Engineer: The target is an aldehyde dehydrogenase from Niabella, possibly just one domain of it: MVYHNFIDLLNDLIRINNDRIAGYEKAVAELKEEQDNYLKSIFGKMIIISHDHNTDLARLVDFLGGEATTGTTGAGKLYRLWLDVKTIFTGITDKRTVLEVAEKVESAARNAYKEALNEPGLPDELSNLLIAQEATLTESEHQIRALRNASSG

The starting minibinder is: MLRYSRDDLRKARDRLRALAKKYNLDGTPEIRRKLKKIDDQIESDPSEDVFNLLLRLFFSVRRLIDRRRRR

All structures and binding changes here are computed predictions, not experimental observations.

The first trial changes the binder's L to E at position 19, L to F at 54 and F to M at 58. What's that likely to do to binding?

Analyst: Likely diminish it greatly. L19, in the binder's first helix, only grazes the target's R59. In its third helix, L54 rests on the target's F63, and F58 lies across R59, L60 and F63. The variant has no reliable pose, and no single change can be blamed.

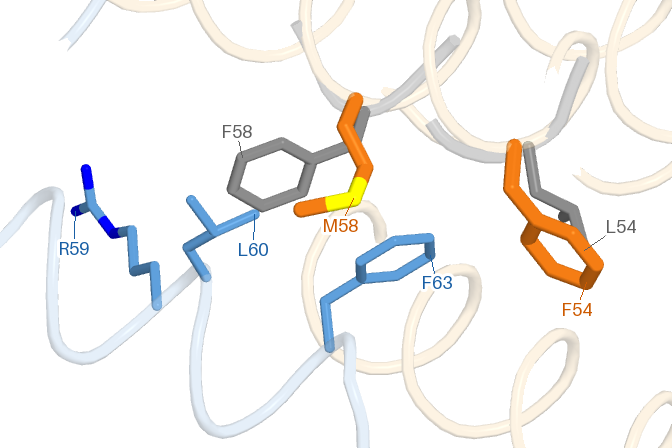
F to M at 58 and L to F at 54 near the target's R59, L60 and F63, with old side chains gray, new ones orange and target residues blue. Only one of the repeated predictions is pictured each time, with dashes for its possible hydrogen bonds; the discussion ignores those that don't recur across predictions.

Engineer: Would swapping the template, our best design so far, for one with R to I at position 62 improve our hit?

Analyst: No, a predicted setback. The binder's R62, in the third helix, forms a salt bridge with the target's D56. Isoleucine cannot pair with that charge, which may be why no clear pose emerges.

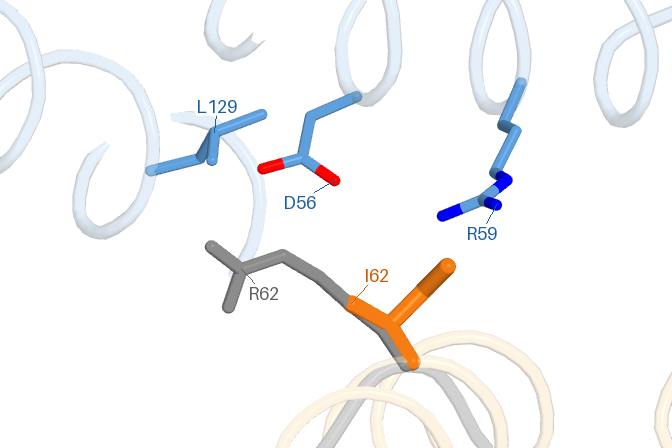
R to I at 62, overlaid on the earlier pose, with the target's D56, R59 and L129.

Engineer: Tell me whether L to F at position 2, Y to H at 4 and L to M at 19 together affect binding.

Analyst: They seem to: predicted binding weakens. Of these first-helix residues, L2 has no lasting contact, L19 has little, and Y4 leans on the target's Y3. Disturbing that aromatic pair could matter, but the changes come together and the new placement is uncertain.

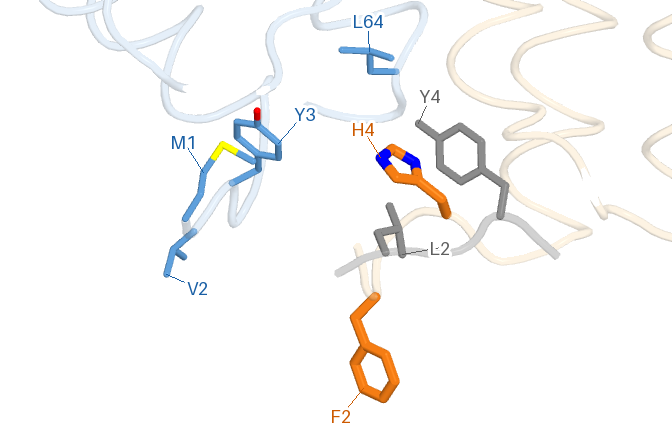
Y to H at 4 and L to F at 2, with the target's M1, V2, Y3 and L64.

Engineer: What's F to Y at position 58 likely to do?

Analyst: Likely diminish binding. Tyrosine adds a hydroxyl to the ring that covers the target's R59, L60 and F63. That polar tip may fit poorly in this arrangement, though there is no dependable pose to check.

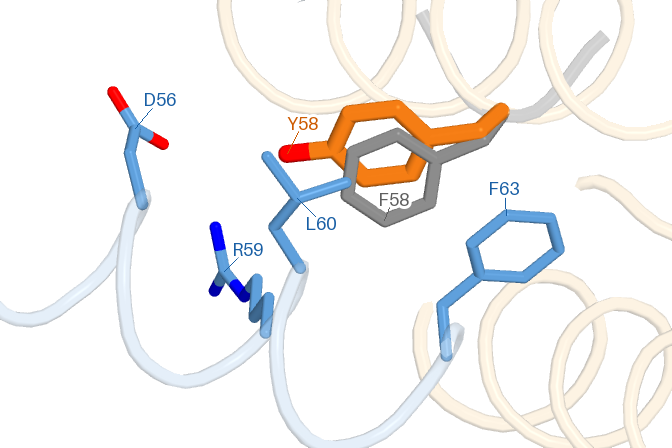
F to Y at 58, overlaid on the earlier pose, with the target's D56, R59, L60 and F63.

Engineer: Would R to M at position 62 improve on the template?

Analyst: No, it's modelled as a setback. The salt bridge to the target's D56 goes, and the binder sits differently, with M62 against the target's L81 and D84. The charge pair may help hold the starting pose.

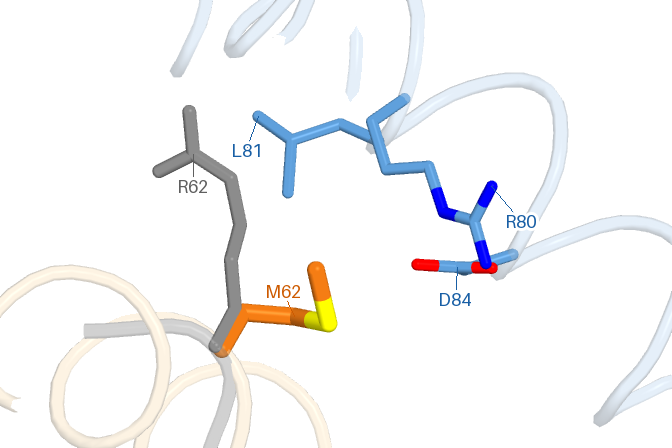
R to M at 62, with the old binder overlaid on the new pose, beside the target's R80, L81 and D84.

Engineer: Tell me whether F to Y at position 59 affects binding.

Analyst: It seems to: predicted binding weakens sharply. The binder's F59, in the third helix, nestles among the target's L60, E125, L126 and L129. The variant finds no convincing pose, perhaps because this leucine-rich spot has little room or support for a hydroxyl.

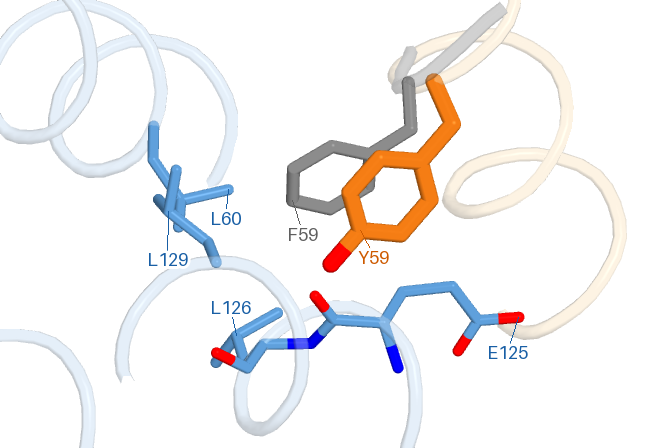
F to Y at 59, overlaid on the earlier pose, with the target's L60, E125, L126 and L129.

Engineer: What's L to H at position 54 likely to do?

Analyst: Likely diminish binding. Leucine offers the target's F63 a nonpolar surface, and the more polar histidine is probably a poorer partner. Its own contacts can't be placed reliably.

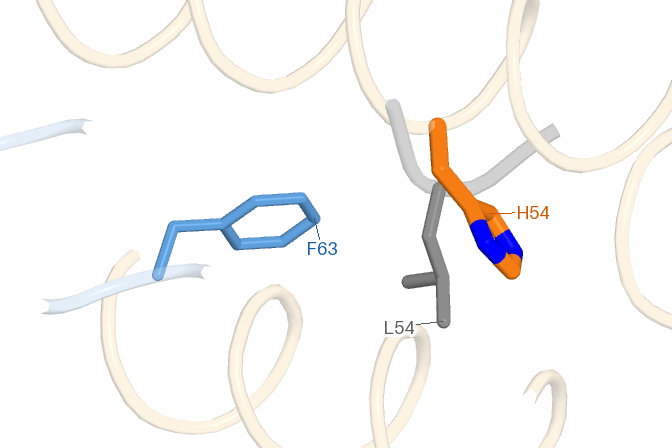
L to H at 54, with the target's F63.

Engineer: Would F to E at position 58 give us a better hit?

Analyst: No, a large predicted setback, with no settled pose. Although the target's R59 is nearby, glutamate replaces a ring that also covers L60 and F63. Burying a charge against those two is presumably costly.

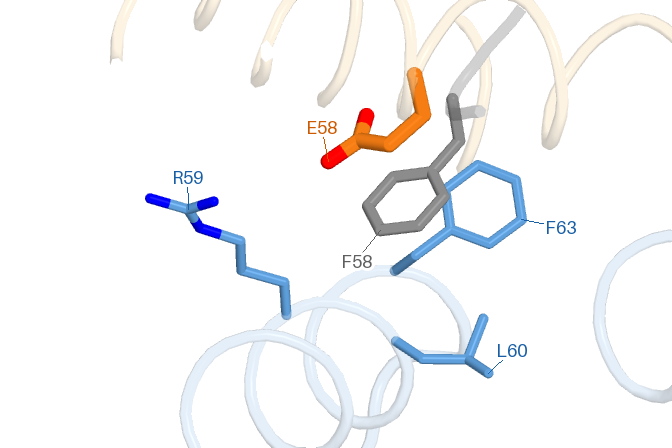
F to E at 58, with the target's R59, L60 and F63.

Engineer: Does F to L at position 59 affect binding?

Analyst: It seems to: modelled binding falls steeply, and the pose becomes uncertain. Leucine is still hydrophobic, so greasiness alone appears insufficient among the target's L60, L126 and L129. Taken with the tyrosine result, this suggests a need for phenylalanine's particular shape.

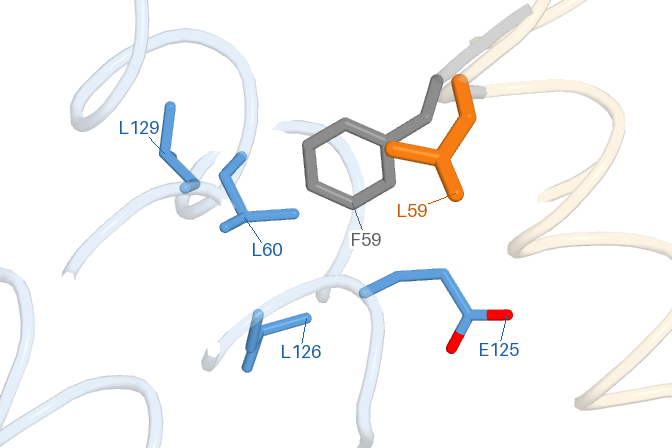
F to L at 59, overlaid on the earlier pose, with the target's L60, E125, L126 and L129.

Engineer: What are L to F at position 2, F to L at 58 and F to M at 59 likely to do together?

Analyst: Likely diminish binding. The binder's L2 has no regular partner, but both rings facing the patch around the target's L60 are removed. That is a plausible cause, though the variant has no trustworthy pose and the effects can't be separated.

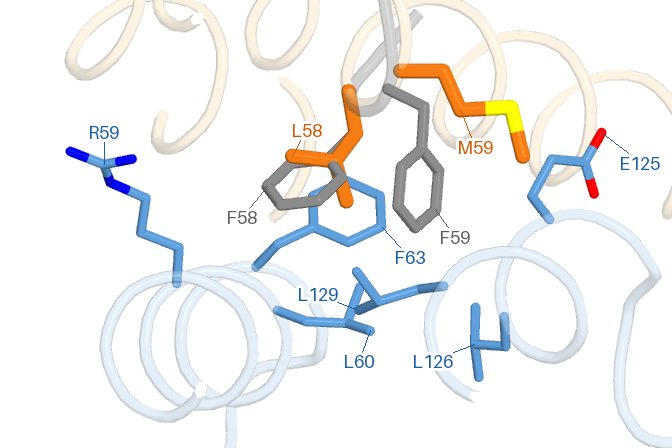
F to L at 58 and F to M at 59, overlaid on the earlier pose, with the target's R59, L60, F63, E125, L126 and L129.

Engineer: Would R to A at position 62 improve on the template?

Analyst: No, the prediction is a setback. The binder again adopts another pose, where A62 just brushes the target's L81. Like isoleucine and methionine, alanine gives up the salt bridge to the target's D56, the likely common cause.

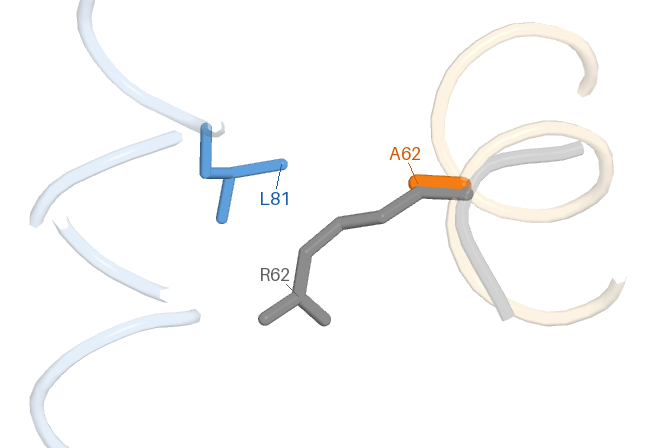
R to A at 62, with the old binder overlaid on the new pose, beside the target's L81.

Engineer: Tell me whether R to L at position 56 affects binding.

Analyst: It seems to: predicted binding weakens greatly. The binder's R56, in the third helix, lies along the target's E125 and forms a salt bridge with it. Leucine has neither the reach nor the charge, which may explain why no firm pose remains.

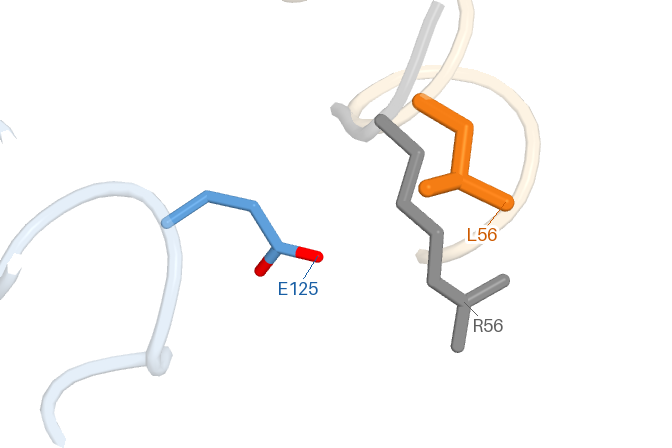
R to L at 56, overlaid on the earlier pose, with the target's E125.

Engineer: What's S to M at position 5 likely to do?

Analyst: Likely enhance binding greatly, so this becomes the template. Serine, in the first helix, has no stable contact, and methionine only skims the target's V2, too little to explain the gain. But the pose shifts: the binder's D8 meets the target's Y3, and its A12 and R15 meet F63. Meanwhile the binder's L54 leaves F63, its R15 loses a hydrogen bond to the target's D62 backbone, and its Y23 loses one to the target's R59. The benefit may come from reseating the first helix.

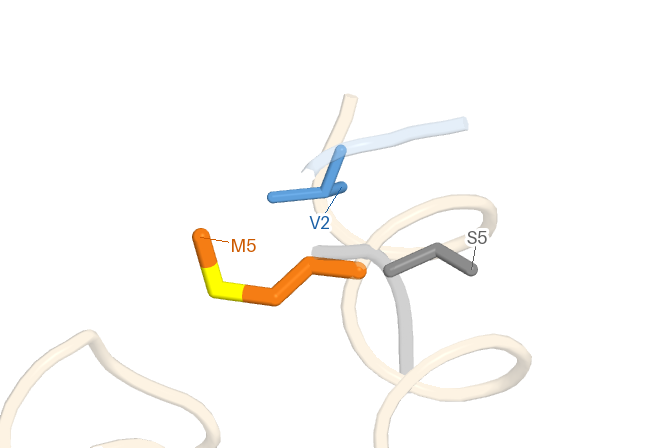
S to M at 5, with the old binder overlaid on the new pose, beside the target's V2.

Engineer: Would L to W at position 16, F to N at 59 and R to D at 62 improve on this template?

Analyst: No, a large predicted setback, leaving no credible pose. The binder's L16, in the first helix, lightly touches the target's F63, its F59 contacts L60 and E125, and its R62 now lies against the target's R59. Aspartate might suit that arginine, but any benefit could be hidden by the bulky tryptophan or the loss of the ring at 59.

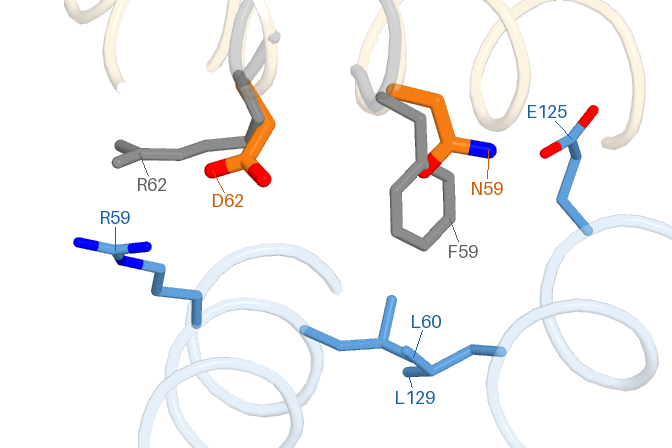
F to N at 59 and R to D at 62, overlaid on the earlier pose, with the target's R59, L60, E125 and L129.

Engineer: Tell me whether D to Y at position 8, L to V at 55 and F to N at 58 affect binding.

Analyst: They seem to: predicted binding improves, and all three enter the template. Y8 keeps aspartate's contacts with the target's V2 and Y3, without its hydrogen bond to the V2 backbone. In the third helix, V55 keeps the target's F63 and E125 but releases P123 and L126, while N58 retains only F63. The binder's M5 gains the target's Y3, and its E48 reaches P123. These contacts don't clearly explain the gain, but the ring at 58 is evidently dispensable in this setting.

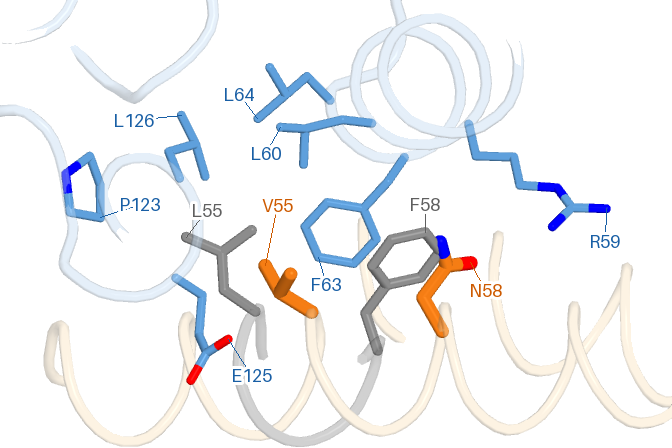
L to V at 55 and F to N at 58, with the target's R59, L60, F63, L64, P123, E125 and L126.

Engineer: What's R to W at position 62 likely to do?

Analyst: Likely enhance binding, and it joins the template. By now the binder's R62 pairs with the target's D62 rather than D56, but also presses against the target's positive R59. Tryptophan gives up the salt bridge and keeps the R59 contact. Replacing repulsion with a ring, a good partner for arginine, may be what helps, although the binder's R69 now comes near R59. The earlier changes at 62 started from a different pose.

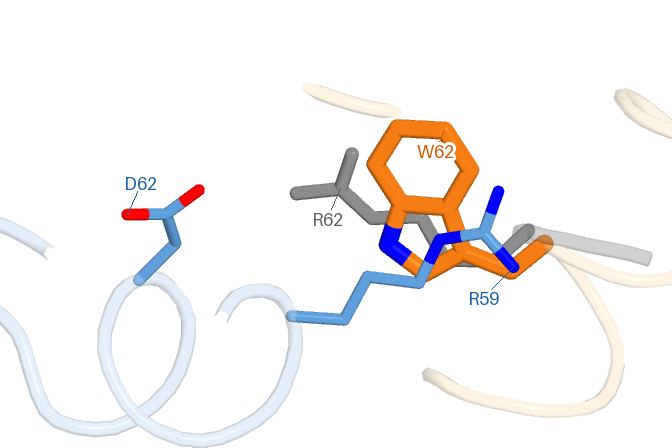
R to W at 62, with the target's R59 and D62.

Engineer: Would E to K at position 48 improve our hit?

Analyst: No, a predicted setback. The binder's E48, in the third helix, touches the target's P123 and sits near the negative D124. Lysine keeps P123 and removes that repulsion, so charge doesn't explain the result. Elsewhere, the binder's M5 and Y8 lose the target's V2 and its F59 loses D56, which may outweigh new contacts with the target's M1, L64 and L126.

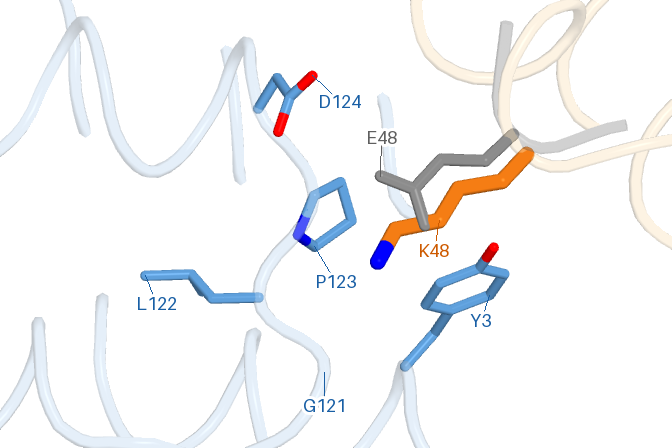
E to K at 48, with the target's Y3, G121, L122, P123 and D124.

Engineer: Tell me whether Y back to D at position 8 affects binding.

Analyst: It doesn't appear to in the predictions, so the template keeps Y8. Aspartate holds the target's V2 but loses Y3. The binder's M5 leaves V2, while its R3 picks up the target's Y3 and F6, and its E48 hydrogen-bonds to the D124 backbone. These may offset each other, and the tyrosine seems unlikely to account alone for the earlier three-change gain.

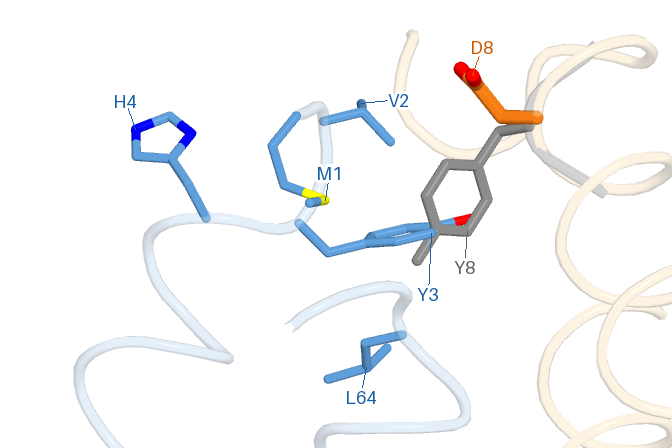
Y to D at 8, with the target's M1, V2, Y3, H4 and L64.

Engineer: Which design comes out best overall?

Analyst: The one carrying M5, Y8, V55, N58 and W62, predicted to bind far better than the start and with a confidently modelled interface: MLRYMRDYLRKARDRLRALAKKYNLDGTPEIRRKLKKIDDQIESDPSEDVFNLLVRLNFSVWRLIDRRRRR

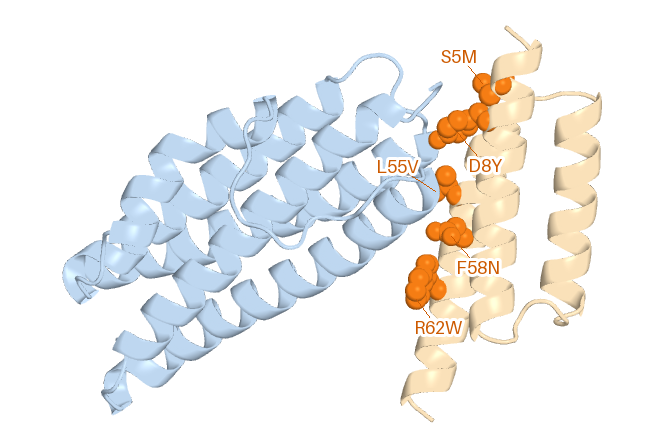
The final complex, with the target pale blue, the binder pale orange and side chains that differ from the start as orange spheres.

Engineer: What does this target want from a binder?

Analyst: The predictions favor covering the target's F63, here with the binder's A12, F51, L54, V55 and N58, while M5 and Y8 meet the target's V2 and Y3. Methionine at 5 gives the largest single-change gain, whereas 8 also tolerates aspartate.

They also favor phenylalanine at binder position 59 against the target's L60, and arginine at 56 paired with the target's E125. In the final pose, the target's R59 takes tryptophan at 62 and a salt bridge from the binder's D66.

They disfavor histidine at 54, lysine at 48, leucine at 56, and tyrosine or leucine at 59. Positions 58 and 62 appear to depend on context: tyrosine or glutamate at 58 and uncharged replacements at 62 fare poorly in the starting design, yet asparagine and tryptophan serve there after the pose shifts.